# Designing an antibody Fv against a BTB/POZ domain protein from *Rhynchospora pubera*

Target: MSSNILYQDLLVAANRYQLEGLKTLCEERLRRTISVDTVVSLLIVAGQHNWDYLKEECFEFIADRNNFEVAFRSEFDHLIRSYPSLMGELRQKVLSAN

Starting Fv, numbered sequentially along each chain: VH: EVQLVESGGGLVQPKGSLKLSCAASGFTFSVFRMNWVRQAPGKGLEWVARIRNLNDEDVTYYADSVKDRFTISRDDSQSMLYLQMNNLKTEDTAMYYCVRGNFGYWGQGTSVTVSS VL: DIQMTQSPASLSASVGETVTITCRASGNIDGDLAWFQQKQGKSPQLLVYNANNLKDGVPSRFSGSGSGTQYSLKINSLQPEDFGSYYCQHYDYDSVTFGGGTKLEIK

Computed backbone of the complex, before any changes:
């Protein structure tokens, strides 16, 4: 079983039962799994559950110039169409650089 | 291109204070964690401090060796990173580097010498 | 906090040789480890992240490997520009730790 899925389940449980130490640990473990293949799905899940630490990690990953190919992945189309508020945050923080 | 330019280094006496600056350009500064890393002459790298903006609040972390003496801060509107160094000791003598987020981009450093 | 023990502290080698530098973490870091190169008088530069991913522009003669607590940087066919100091690094949400460094010198 993917450790990514296990830590997401644990993070949901930690959030539900207000276990802040476990929440921090799970977010750190999920941070280590961020890649061009996972970042959009992790951002969506983090936005849905208000996992602010993980959400900001995903924003930073996407903003890194070396990760520009994320914009052409099918998950990004899903973000644009299905999560417009979260896409608005991403646009404001990452894509609106002067 | 990403640029990080440190300034404010110099010679200072023990127990003195100094404020370092880092001017950032070429990226959306507010999104990134920022770090200070130092290197004493002839020695290895030592992380000093980190700052990130989380929900419009600055969250800071420090190495034990500088805790309560150094303060990291940032001005996102001017794309500036700062390090306020108080109660300086001779062991704080080092080159100080401004470093972006995941350590992929480093400035050229500014030299700090603490000597009587 | 995780401590990083890097070895050797110094290493002499000739152009064309292959060298390996190691880094041991005091606890499991699940591949969350980076390698940096610092040429004399210059700022450090990232070579490898997440244990085995080369940063864009880094020559393929560099490779990272390892898991758990034990990690290595291998440099095949050393070139003159590869001499300098090398550091491993791990960070989490509240701390950043570098290894002690390895100085790679021309034999």

All structures and binding outcomes here come from computation, not experiment.

## Round 1

Following VH R52->D and VL Y91->D, how does the binder compare with the starting design? It is predicted to bind worse.

In the starting design, VH R52 (CDR-H2) forms a salt bridge with target E57, while VL Y91 (CDR-L3) rests against target R31 and makes a backbone hydrogen bond to it. The variant has no reliable pose. An acid facing E57 and the loss of the ring are both plausible costs, so the start remains the incumbent.

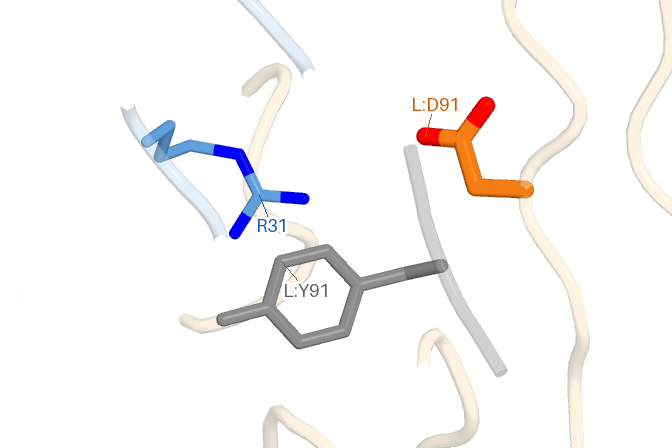
VL Y91->D beside target R31, with the old side chain gray, the new one orange and target residues blue. Here and below, any dashes link polar atoms that lie close in one sampled model; the text goes by what most predictions agree on, which may be fewer bonds.

## Round 2

Say we engineer in VH R33->L and VL D92->N: gain, loss or no real change? A predicted loss.

VH R33 (CDR-H1) bridges target E57 and E60, whereas VL D92 only grazes target E28 and R31. The variant cannot be placed with confidence. Leucine's lack of charge is the likelier cause, though the replacements are not tested separately.

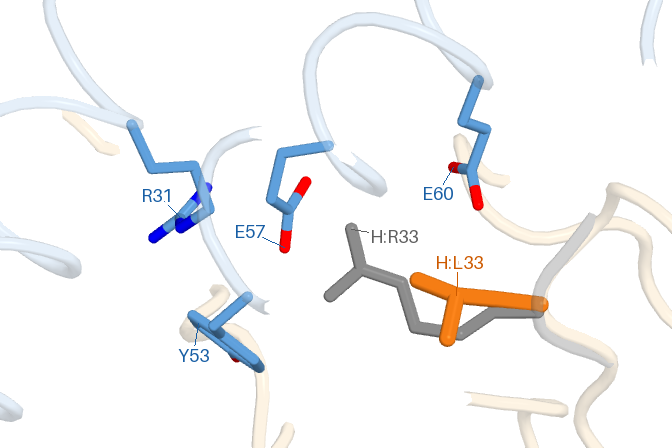
VH R33->L laid onto the incumbent's pose, near target E57 and E60.

## Round 3

Does VH R33->W compromise binding? Yes, predicted binding suffers.

Tryptophan is bulky and uncharged, so it cannot reproduce the salt bridges to target E57 and E60, and no dependable pose emerges. This single replacement suggests that the two acids need a positive partner.

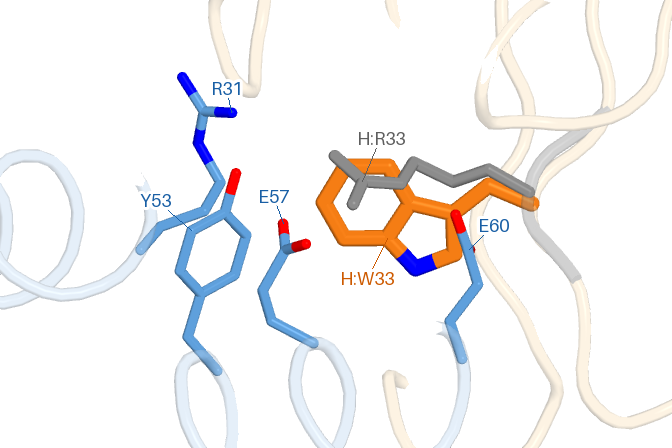
VH R33->W laid onto the incumbent's pose, near target E57 and E60.

## Round 4

Does VH F32->I strengthen or weaken the complex? It is predicted to weaken it.

VH F32 (CDR-H1) lies against E60 and A63 on a target helix. With isoleucine, the binding geometry is uncertain. Hydrophobicity alone seems insufficient, perhaps because a branched side chain cannot cover the surface as a flat ring does.

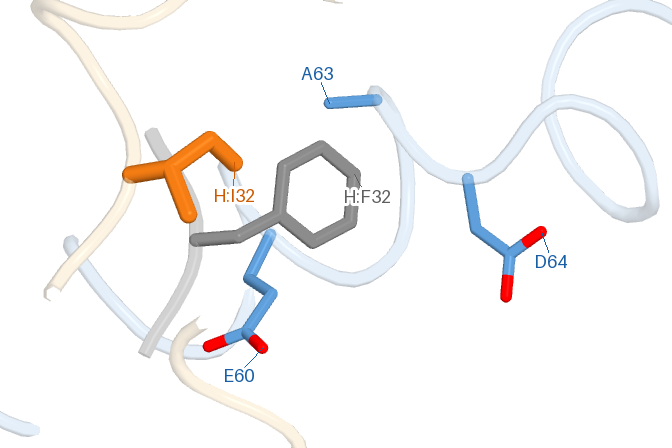
VH F32->I beside target E60, A63 and D64.

## Round 5

We need a binder at least as good as the incumbent. Does VH L54->M with VH G101->R clear that bar? No, it is predicted to fall short.

VH L54 (CDR-H2) sits against target D52 and E56, and VH G101 (CDR-H3) just brushes target E60. The variant yields no trustworthy pose. Arginine might complement E60 but could also crowd the loop, and methionine may fit less snugly; the contacts do not settle the cause.

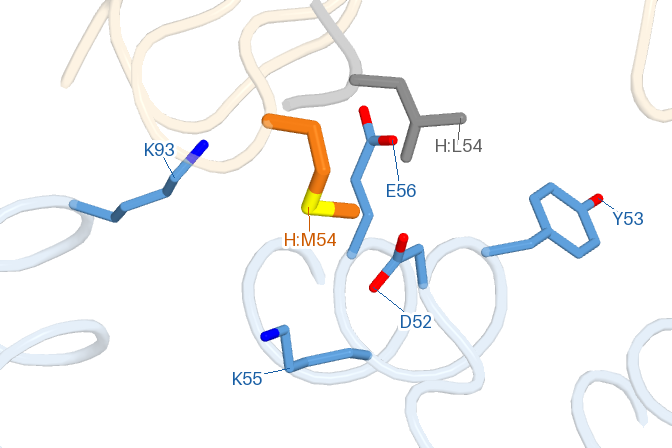
VH L54->M near target D52, Y53 and E56.

## Round 6

After VL D32->H, how does the binder compare with the incumbent? Its predicted binding is worse.

VL D32 (CDR-L1) forms salt bridges with target R31 and R32. With histidine, the model finds no convincing placement. These arginines probably favor a negative charge, which histidine cannot supply.

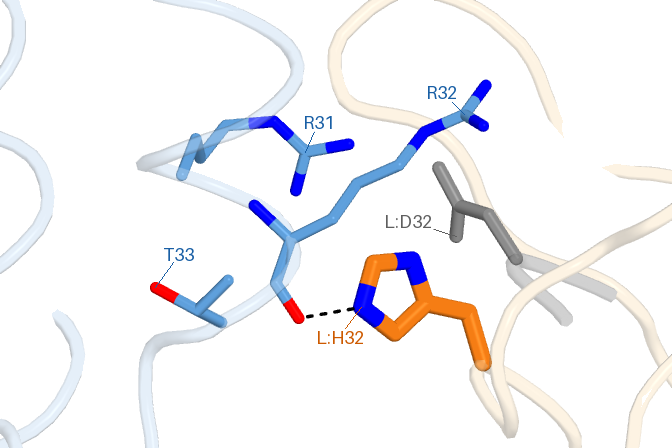
VL D32->H beside target R31, R32 and T33.

## Round 7

Suppose we introduce VH N102->D: gain, loss or no real change? A computed loss.

VH N102 (CDR-H3) hydrogen-bonds to D64 in a target loop, and the variant's pose is unresolved. Aspartate keeps the shape but trades a hydrogen-bond donor for a negative charge, which likely repels D64.

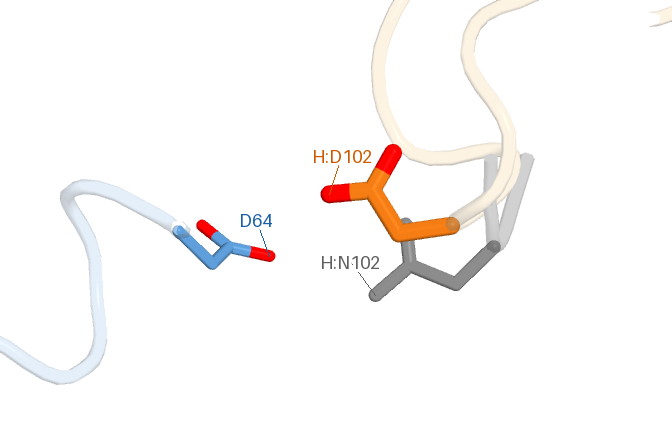
VH N102->D laid onto the incumbent's pose, beside target D64.

## Round 8

Does VH N55->H compromise binding? No, predicted binding is about the same.

At this CDR-H2 position, histidine still touches target D52 but lacks asparagine's hydrogen bond to it. Elsewhere, VH R52 gains a salt bridge with target E56, VH N102 loses its bond to target D64, and VL D92 comes near the like-charged target E28. These shifts may roughly cancel. The incumbent keeps VH N55.

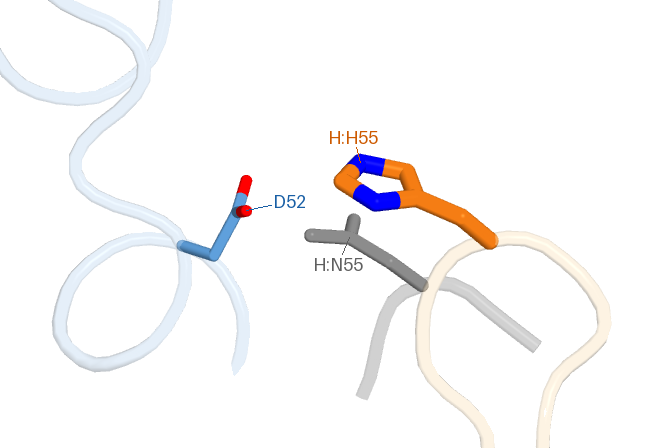
VH N55->H beside target D52.

## Round 9

Does VL Y93->R strengthen or weaken the complex? It is predicted to strengthen it.

VL Y93 (CDR-L3) lies against target T24, E28 and Y53. Arginine retains the Y53 contact and a backbone hydrogen bond to E28, and adds a salt bridge with target E27. That charge pairing appears to outweigh the reduced packing here and a lost contact between VH V31 and target K93. This variant becomes the incumbent.

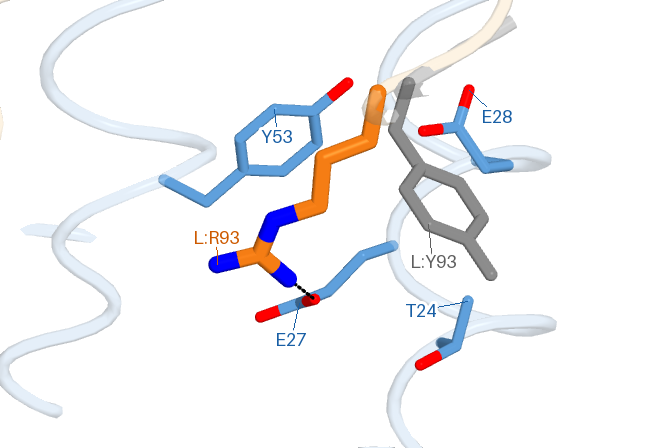
VL Y93->R among target T24, E27, E28 and Y53.

## Round 10

Is the VL I29->V variant at least as good as the incumbent? Yes, it roughly matches it in the prediction.

Both side chains make only glancing contact with target R32, so trimming this CDR-L1 residue probably changes little at the interface. The incumbent keeps VL I29.

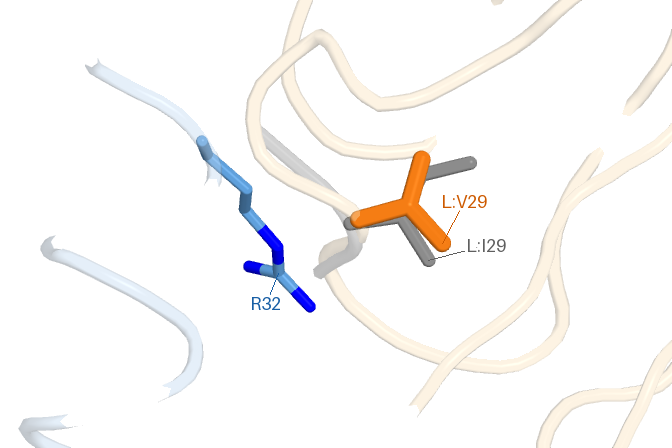
VL I29->V near target R32.

## Round 11

Following VH F32->T and VL R93->G, how does the binder compare with the incumbent? It is predicted to bind far worse.

In the incumbent, VH F32 covers target E60, A63 and D64, while VL R93 pairs with target E27 and leans on Y53. The variant has no credible pose. Losing both the ring and the charge plausibly undermines each chain's hold, but their shares are unknown.

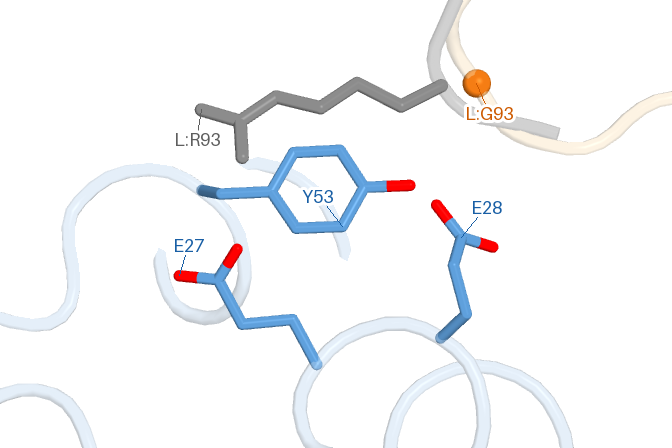
VL R93->G laid onto the incumbent's pose, near target E27, E28 and Y53.

## Round 12

Say we combine VH F32->T with VL R93->Q: gain, loss or no real change? A large predicted loss.

Glutamine offers length and hydrogen bonding that glycine lacks, but cannot form the salt bridge with target E27. The pose is again uncertain. Since this round and the previous one share VH T32, neither isolates the cost of losing VL R93.

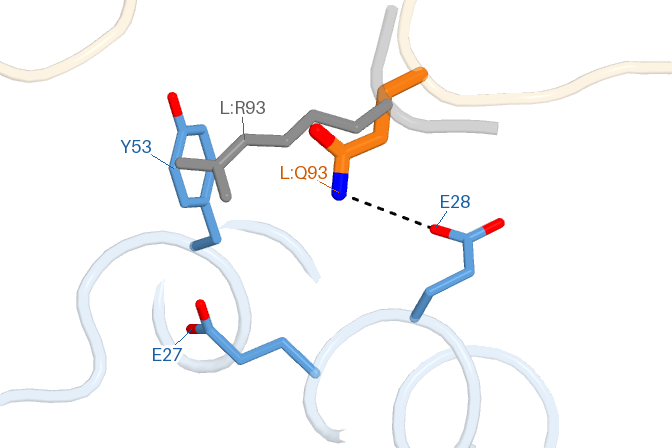
VL R93->Q near target E27, E28 and Y53.

## Round 13

Does VH F32->H compromise binding? Yes, the modelled binding is weaker.

Histidine still meets target E60 and A63 but no longer packs against D64, and VL Y91 loses its backbone hydrogen bond to target R31. Taken with the isoleucine and threonine variants, this suggests a preference for a larger, nonpolar ring.

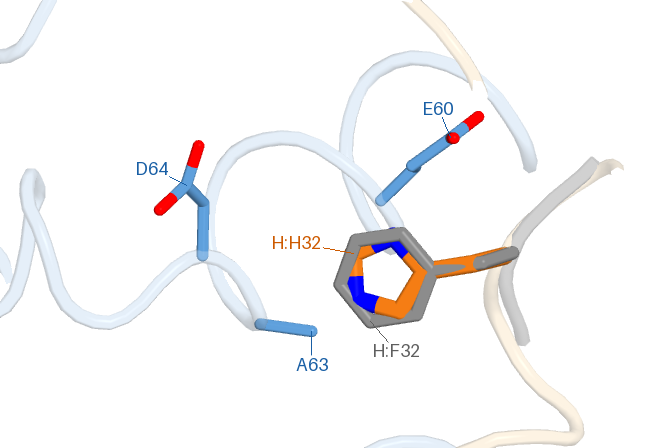
VH F32->H beside target E60, A63 and D64.

## Round 14

Do VH R33->K and VH G104->N together strengthen or weaken the complex? They are predicted to strengthen it greatly.

Lysine preserves the salt bridges with target E57 and E60 and the backbone hydrogen bond to E60, and now also packs against E60. In CDR-H3, VH N104 hydrogen-bonds to target D64, where glycine had no consistent contact. Elsewhere, VH T28 gains a hydrogen bond to the backbone of target V94, while VH N55 loses its bond to target D52.

Keeping the positive charge while adding a donor plausibly suits this acidic surface, though neither replacement can be credited alone. Both enter the new incumbent.

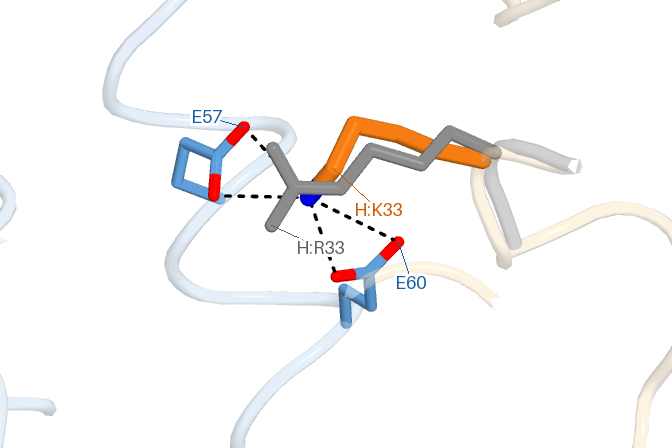
VH R33->K beside target E57 and E60.

## Round 15

Does a variant with VH V31->I and VH K33->R at least equal the incumbent? No, it is predicted to fall far short.

VH V31 (CDR-H1) nestles among target F59, E60, A63, K93 and V94; isoleucine loses the F59 and E60 contacts. Arginine keeps both salt bridges but not the packing on E60. VH T28 also loses its bond to target V94. At target E28, VL R93 trades its backbone hydrogen bond for a salt bridge, and VL D92 loses its packing.

The larger side chains may seat CDR-H1 less well, but either could be responsible. The incumbent stands.

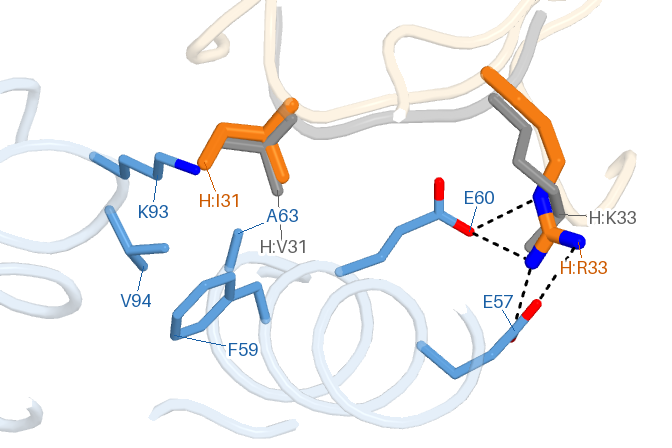
VH V31->I and VH K33->R among target E57, F59, E60, A63, K93 and V94.

## What this target wants

The best design comes from round 14 and carries VH R33->K, VH G104->N and VL Y93->R. It is predicted to bind far better than the start, with moderate confidence in the modelled interface.

Final sequences: VH: EVQLVESGGGLVQPKGSLKLSCAASGFTFSVFKMNWVRQAPGKGLEWVARIRNLNDEDVTYYADSVKDRFTISRDDSQSMLYLQMNNLKTEDTAMYYCVRGNFNYWGQGTSVTVSS VL: DIQMTQSPASLSASVGETVTITCRASGNIDGDLAWFQQKQGKSPQLLVYNANNLKDGVPSRFSGSGSGTQYSLKINSLQPEDFGSYYCQHYDRDSVTFGGGTKLEIK

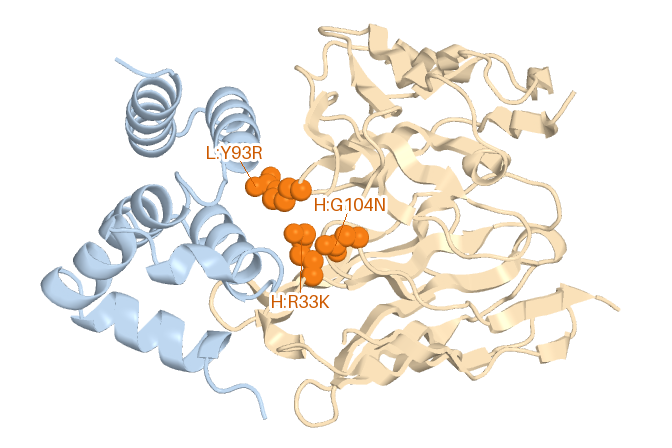
The final complex, with the target pale blue, the binder pale orange and side chains that differ from the start as orange spheres.

The predictions favor matching charges patch by patch. Target E57 and E60 call for a positive side chain at VH 33, lysine in the best design, with VH R52 also pairing with E57. Target E27 suits arginine at VL 93. Target D64 is met by VH R100 and the neutral donor VH N104. The target's basic patch takes acids, with VL D30 at R29 and VL D32 at R31.

For packing, the predictions favor phenylalanine at VH 32 and retaining the compact VH V31 and aromatic VL Y91, though those two are changed only alongside other replacements. VH N55->H and VL I29->V appear tolerated.

The changes to avoid, on these predictions, are removing the charge at VH 33 or VL 32, shrinking the ring at VH 32, and placing an acid at VH 102, next to target D64.